# Mutating a minibinder against a MarR family regulator

The target is a MarR family transcriptional regulator from Bacillota.

Target sequence: MDYRALAENLIGLRALLYRMPAIRKLSALERGTFSALNYLAAHREGVHPKELSEKMGISSARVAALLNHMEREGLAARTTDPGDHRQILVLVTEAGERLNRDRTEEAVDIMARAFEELGPEEAEAFLRINRKLVQYFMRQT

Starting binder: MKYKFSEKIKGLLEKIEEAHFNLNSKEKFKNMRKLVKQMKKEGASKNDILDVLLYLDDTYGFSDSKEFDEIIENV

A model of the two together, with the target as the first chain:
């Protein structure tokens, strides 16, 4: 068995999958605007921009750009922190919560339909294989 | 997204996508810098340029990228 050839085939398959709109929707949930939106929806009391930078592992410049974008789209709002008027709290809006919920439901539906096509044995095997890979890569660091 | 892409901008976006899927980080960020320069030349606002860069990050992911952060900071 040539594991290098298998790895090359997998890289090619993943490149094809990631060009597909449905897979791009799934991938987008893990980063950028949606990751920030998901975090804000989980912390409805408000979040300081520095906390977003730390939790997302991105620069303050990238956070500022994200927040400006989200605010222009009506997904988040900035207000002064009632406990410290020198600081800003970022709050998810009702529209932002709705979008977060809708995008999450869409992603689950996309994967559920794919699993239905594969059937129960293949779907469970996919999850088992992915768990093994997660365990392997966690040990490498 | 409000900004309407010229044909030059569309071409640069295609080059960035192609470089991303070919795992060519040097070409990817080279074309991102060209994209920013071209958008400035076309009179795009700072917010328009940042929104396009955020769209690219949302779409492709640049998680390991000091180069991307530098591009963002220099808009």
């Amino acid at each position: 068995m040539d594991y290098r050839a298998l790895a090359e085939n997998l890289i090619g398959l993943r490149a094809l999958l990631y060009r597909m709109p449905a897979i791009r929707k799934l991938s987008a949930l893990e980063r950028g605007t949606f990751s920030a939106l998901n975090y804000l929806a989980a912390h409805r009391e408000g979040v300081h921009p520095k906390e977003l930078s730390e939790k997302m592992g991105i620069s303050s410049a990238r956070v500022a750009a994200l927040l400006n974008h989200m605010e222009r789209e009506g997904l988040a709002a900035r207000t002064t922190d009632p406990g410290d008027h020198r600081q800003i709290l970022v709050l998810v809006t009702e529209a932002g919560e709705r979008l977060n919920r809708d995008r999450t439901e869409e992603a689950v539906d996309i994967m559920a339909r794919a699993f239905e096509e594969l059937g129960p044995e293949e779907a469970e095997a996919f999850l088992r294989i992915n768990r093994k890979l997660v365990q392997y890569f966690m040990r490498q660091t | 997204m409000k900004y309407k892409f010229s044909e030059k901008i569309k071409g640069l976006l295609e080059k960035i996508e192609e470089a991303h899927f070919n795992l060519n980080s040097k070409e990817k960020f080279k074309n991102m810098r060209k994209l920013v320069k071209q958008m400035k030349k076309e009179g795009a606002s700072k917010n328009d340029i940042l929104d396009v860069l955020l769209y690219l990050d949302d779409t492709y992911g640049f998680s390991d990228s000091k180069e991307f952060d530098e591009i963002i900071e220099n808009v």

All structures and outcomes here are computed, and none has been tested in the laboratory.

1. What does L50E/L54V/S65D do to the starting binder? It strengthens the modelled interaction, and this design becomes the incumbent. In binder helix 3, L50 only rested against target A65. E50 keeps that contact, hydrogen-bonds to target N68 and forms a salt bridge with target R72. V54 touches the same target residues as the leucine did (A65, L66 and H69), and position 65 in helix 4 still just grazes target R62. The glutamate is the likeliest contributor, though the mutations are not tested separately.

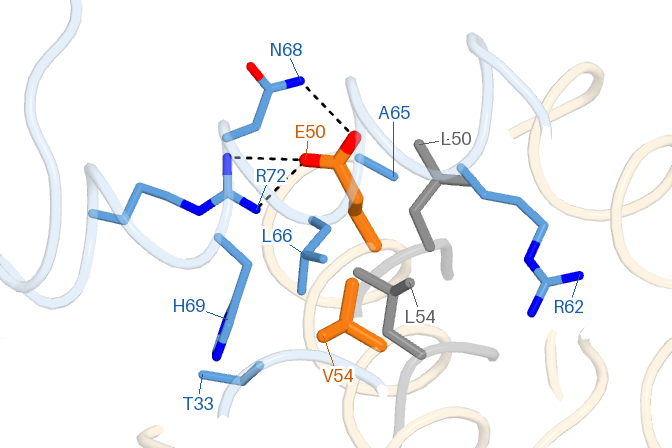
Binder L54V and L50E near target A65, L66, N68, H69 and R72, with old side chains gray, new ones orange and target residues blue. The close-ups each come from a single predicted structure, whose polar contacts are dashed; a bond that most other predictions lack is treated as absent in the text.

2. How does N47D/Y55E, also in helix 3, fare? It comes out ahead in the prediction and is carried forward. Binder N47 hydrogen-bonded to target R72, and the charged D47 makes a salt bridge instead. Y55 had no lasting contact, whereas E55 lies against target H69, although near the negative target E73. More acid around R72 plausibly helps, but either mutation could be responsible.

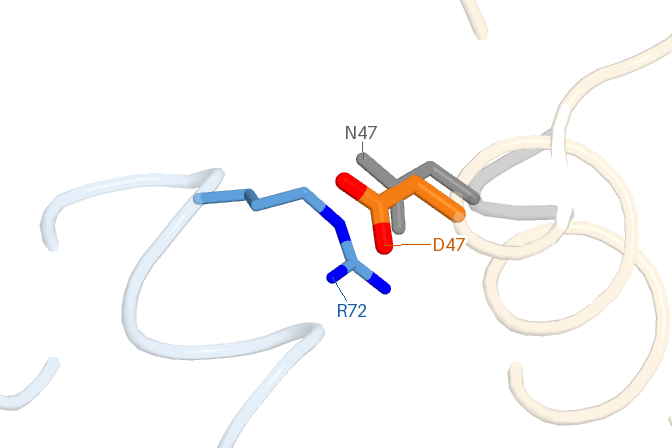
Binder N47D beside target R72.

3. What follows from F21L/E50Q? The design ranks lower, so the incumbent stays. In binder helix 1, F21 lay against target Y18, R19 and R24, while the smaller leucine keeps only R19. Q50 has the length of glutamate without its charge, and loses the R72 salt bridge and the N68 hydrogen bond. Both losses may matter.

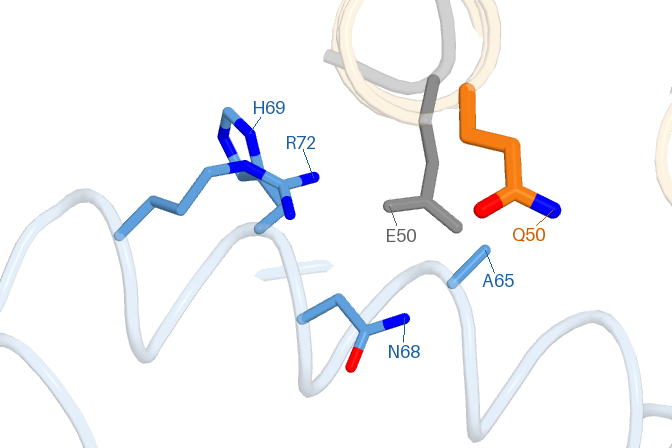
Binder E50Q with target A65, N68, H69 and R72.

4. Where does E17D/E50D/E73R land? It falls far behind in the prediction and is dropped. Binder D17 preserves the salt bridge to target R24. D50, however, touches only target A65, apparently too short to reach N68 and R72. In helix 4, binder R73 has less contact with target A61 than the glutamate had, and adds positive charge against an arginine-rich surface.

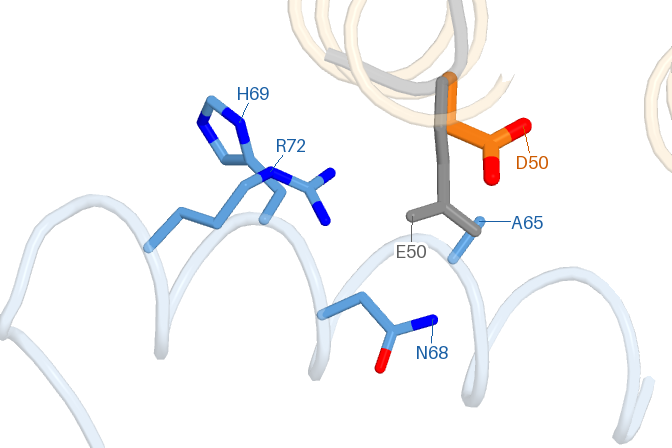
Binder E50D with target A65, N68, H69 and R72.

5. What about I9E/T59K? This is a better predicted binder and the new incumbent. Position 9 in helix 1 stays off the target with either residue. At position 59 in helix 3, the backbone hydrogen bond to target R31 persists, and the lysine brings a positive charge near target R24, which would ordinarily repel it. The contacts do not explain the gain.

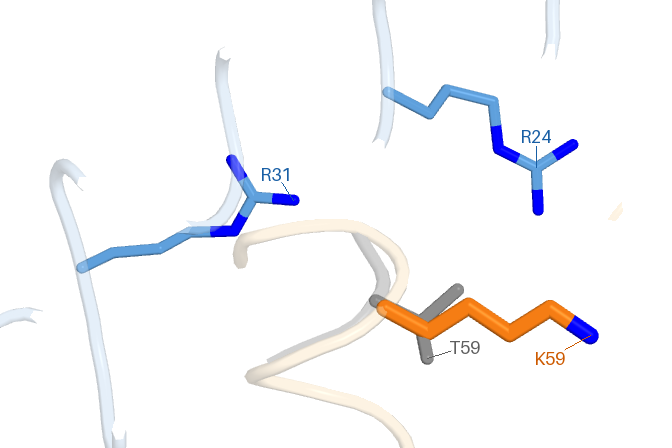
Binder T59K near target R24 and R31.

6. What happens with M32L/K59T, which restores the threonine? The prediction is essentially unchanged, and the incumbent is kept. Position 32 in binder helix 2 has no persistent target contact before or after. T59 removes the positive charge near target R24 and retains the backbone bond to R31. Unless M32L masks an effect, lysine and threonine serve about equally, hinting that the previous gain came from I9E.

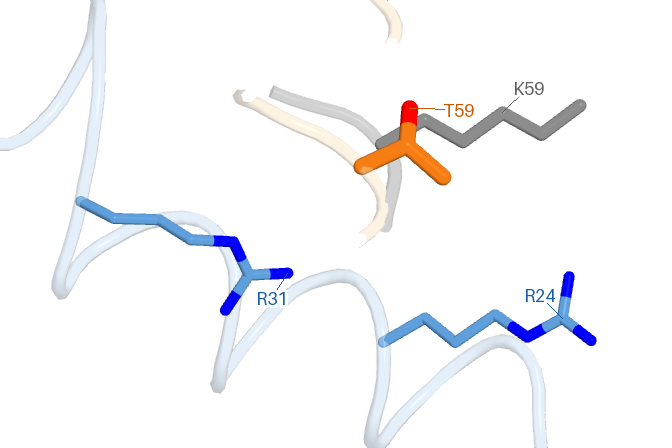
Binder K59T near target R24 and R31.

7. How does the complex respond to D51Q/K59E? The modelled interaction gets much weaker, and the pair is discarded. Binder D51 made a salt bridge with target R72 and a hydrogen bond with H69. Neutral Q51 still touches both, but its polar link is now just a hydrogen bond to R72, and binder E50 loses its own bridge to that arginine. E59 gains a salt bridge with target R24, so disruption around R72 seems the likelier cause.

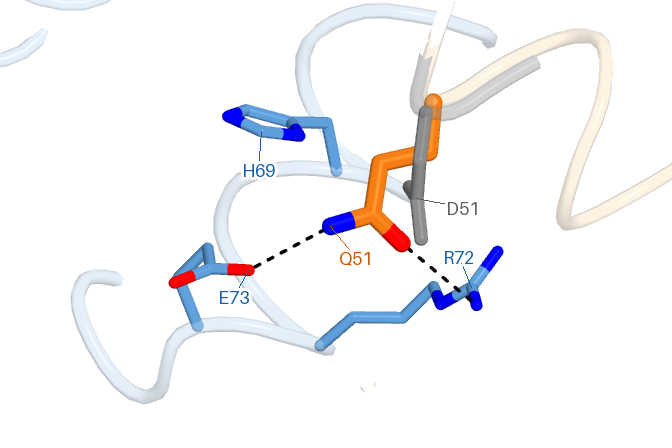
Binder D51Q with target H69, R72 and E73.

8. What is the effect of D51W/E73I? It is predicted to destabilize the complex greatly and is not kept. Binder W51 spreads over target H69, R72 and E73, hydrogen-bonding to the last. But positions 47, 50 and 51 all lose their salt bridges to R72, and a new one from binder D48 does not appear to compensate. Binder I73 still touches target A61, which points suspicion toward the bulky, uncharged tryptophan.

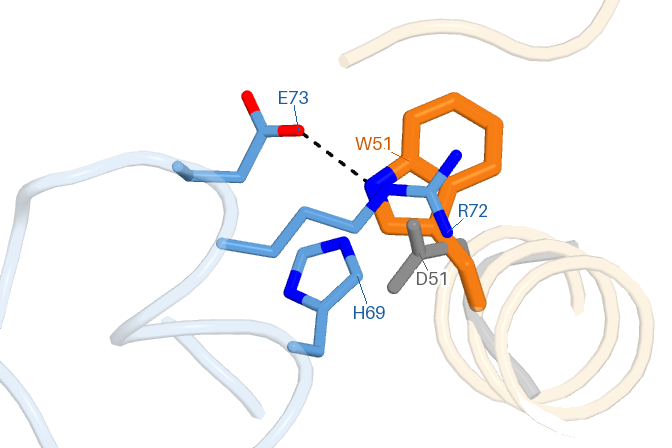
Binder D51W with target H69, R72 and E73.

9. How does E50D/F68H compare with the incumbent? It is a poorer predicted binder and is set aside. Binder D50 holds no consistent contact with the target, while H68 in helix 4 lies against target R62 as the phenylalanine did. As in trial 4, the shorter acid misses target N68 and R72, suggesting that position 50 needs reach as well as charge.

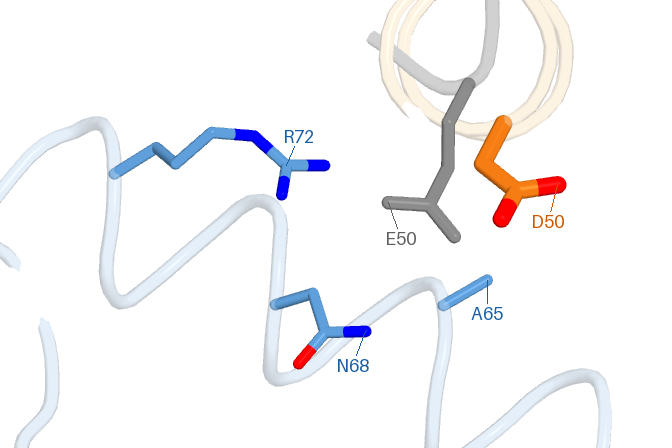
Binder E50D with target A65, N68 and R72.

10. What comes of D47E/D51E, which lengthens both acids? The design ranks far lower, leaving the incumbent in place. Binder E47 only brushes target R72, without a salt bridge. E51 keeps the aspartate's bonds to target H69 and R72, but neighbouring binder E50 loses its bridge. The charge is the same, so geometry is the probable problem: longer side chains may not fit together around this arginine.

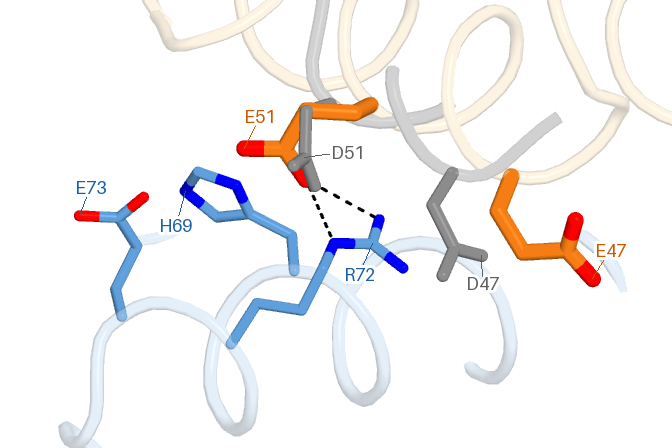
Binder D51E and D47E with target H69, R72 and E73.

11. What if E50L/K59T returns both positions to their starting residues? The modelled interaction weakens, and the reversions are rejected. Binder L50 only skims target A65 and cannot make polar bonds to N68 or R72. T59 keeps the backbone bond to target R31. Since K59T looked harmless in trial 6, losing the glutamate is the more plausible cause.

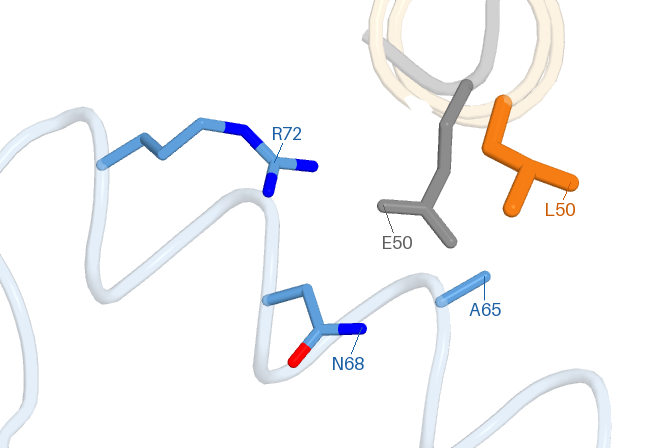
Binder E50L with target A65, N68 and R72.

12. Which way does D58E/D69S move the prediction? The variant comes out behind and goes no further. In helix 3, binder E58 retains the aspartate's hydrogen bonds to target R31 and T33 and adds contact with G32. In helix 4, S69 trades a salt bridge with target R62 for a hydrogen bond to target S59. That trade probably costs more than it returns, though the longer E58 could contribute.

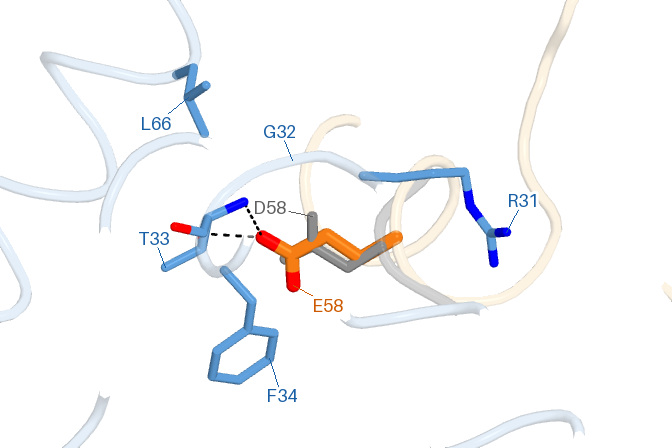
Binder D58E among target R31, G32, T33, F34 and L66.

13. What does E50D/E55L bring? It gives a much poorer predicted binder, and the incumbent stands. Binder D50 again touches target A65 without reaching N68 or R72. L55 keeps contact with target H69 and removes a negative charge near target E73. Any relief from that repulsion is outweighed, and the leucine may carry a cost of its own.

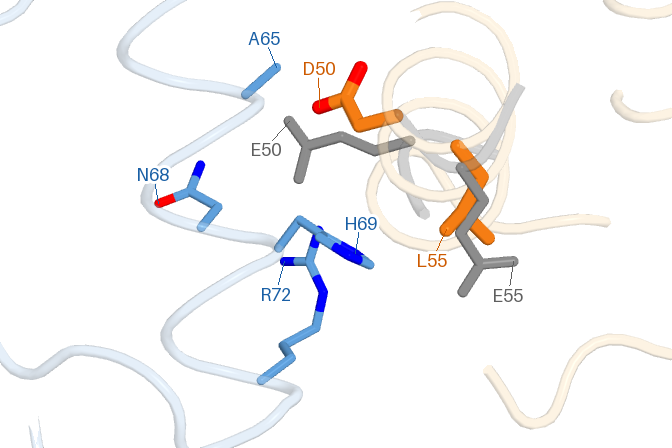
Binder E50D and E55L with target A65, N68, H69 and R72.

14. How does N31S/K59T/F62Y rank? It ranks below the incumbent and is not adopted. Binder position 31 in helix 2 stays clear of the target, and T59 keeps its backbone bond to target R31. In a binder loop, F62 lightly touched target R62, whereas Y62 makes a backbone hydrogen bond to it. These contacts offer no clear reason for the decline.

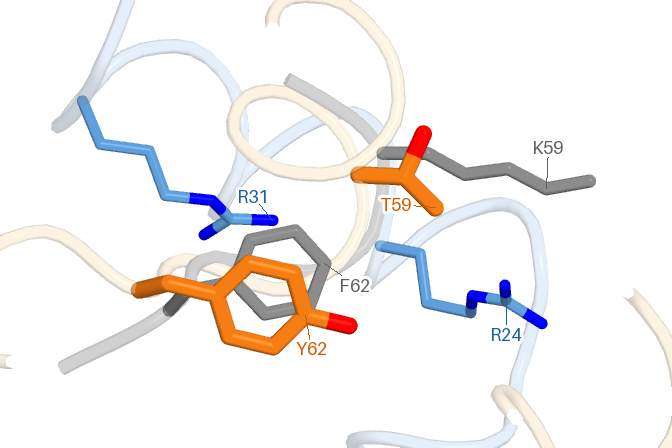
Binder K59T and F62Y, shown with target R24 and R31.

15. What results from F21E/L23G/V54L? The modelled interaction becomes far weaker, so none is retained. Binder E21 replaces aromatic contact with target R19 and R24 by a salt bridge to R24, while binder E17 loses its bridge there. L54 no longer touches target L66, and binder E50 loses its hydrogen bond to N68. Loop position 23 stays off the target, but glycine could loosen the fold. Any of the three may contribute.

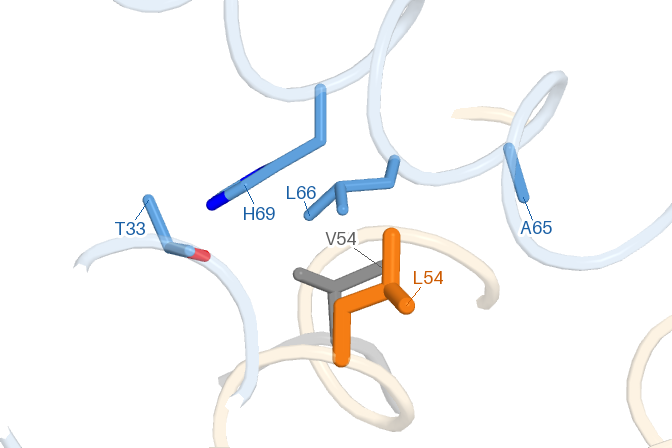
Binder V54L with target T33, A65, L66 and H69.

16. What does E50H/I72N change? It lands far behind in the prediction and is left out. Binder H50 touches target A65 but lacks the glutamate's bonds to N68 and R72. In helix 4, I72 gave target A65 a nonpolar partner, whereas the polar N72 only grazes A61, R62 and A65. Both mutations probably loosen the fit along this target helix.

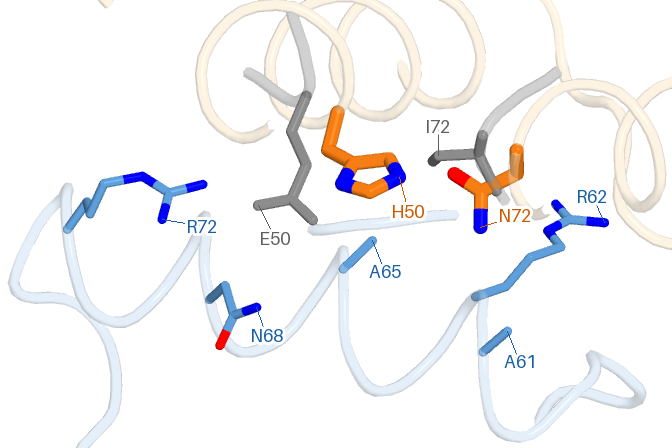
Binder E50H and I72N with target A61, R62, A65, N68 and R72.

The best design is the incumbent from trial 5, carrying I9E/N47D/L50E/L54V/Y55E/T59K/S65D. It ranks far above the start, and its interface is predicted with confidence.

Final binder: MKYKFSEKEKGLLEKIEEAHFNLNSKEKFKNMRKLVKQMKKEGASKDDIEDVLVELDDKYGFSDDKEFDEIIENV

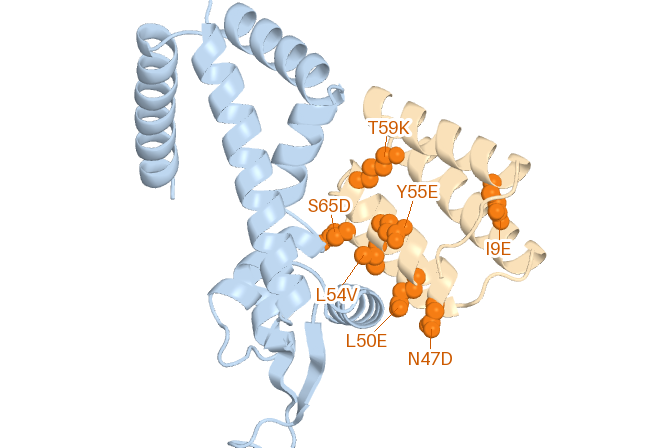
The final complex, with the target pale blue, the binder pale orange and side chains that differ from the start as orange spheres.

The predictions favor an acidic binder face matched to the target's arginines, above all D47, E50 and D51 around target R72. Length appears to matter along with charge: a long acid at 50, which also reaches target N68, and short ones at 47 and 51. Every variant that replaced E50 or D51 fell behind, although always with another mutation present.

Around that cluster, the favored design sets nonpolar V54 against target A65, L66 and H69, I72 against A65, and aromatic F21 against R19 and R24. Binder E17 pairs with target R24, D57 and D69 pair with R62, and D58 hydrogen-bonds to R31 and T33. Position 59 binds target R31 through its backbone and seems to accept lysine or threonine.

The predictions argue against neutralizing or resizing the acids around target R72, and more tentatively against giving up binder F21, D69 or I72. A new salt bridge elsewhere did not rescue designs that disturbed these contacts.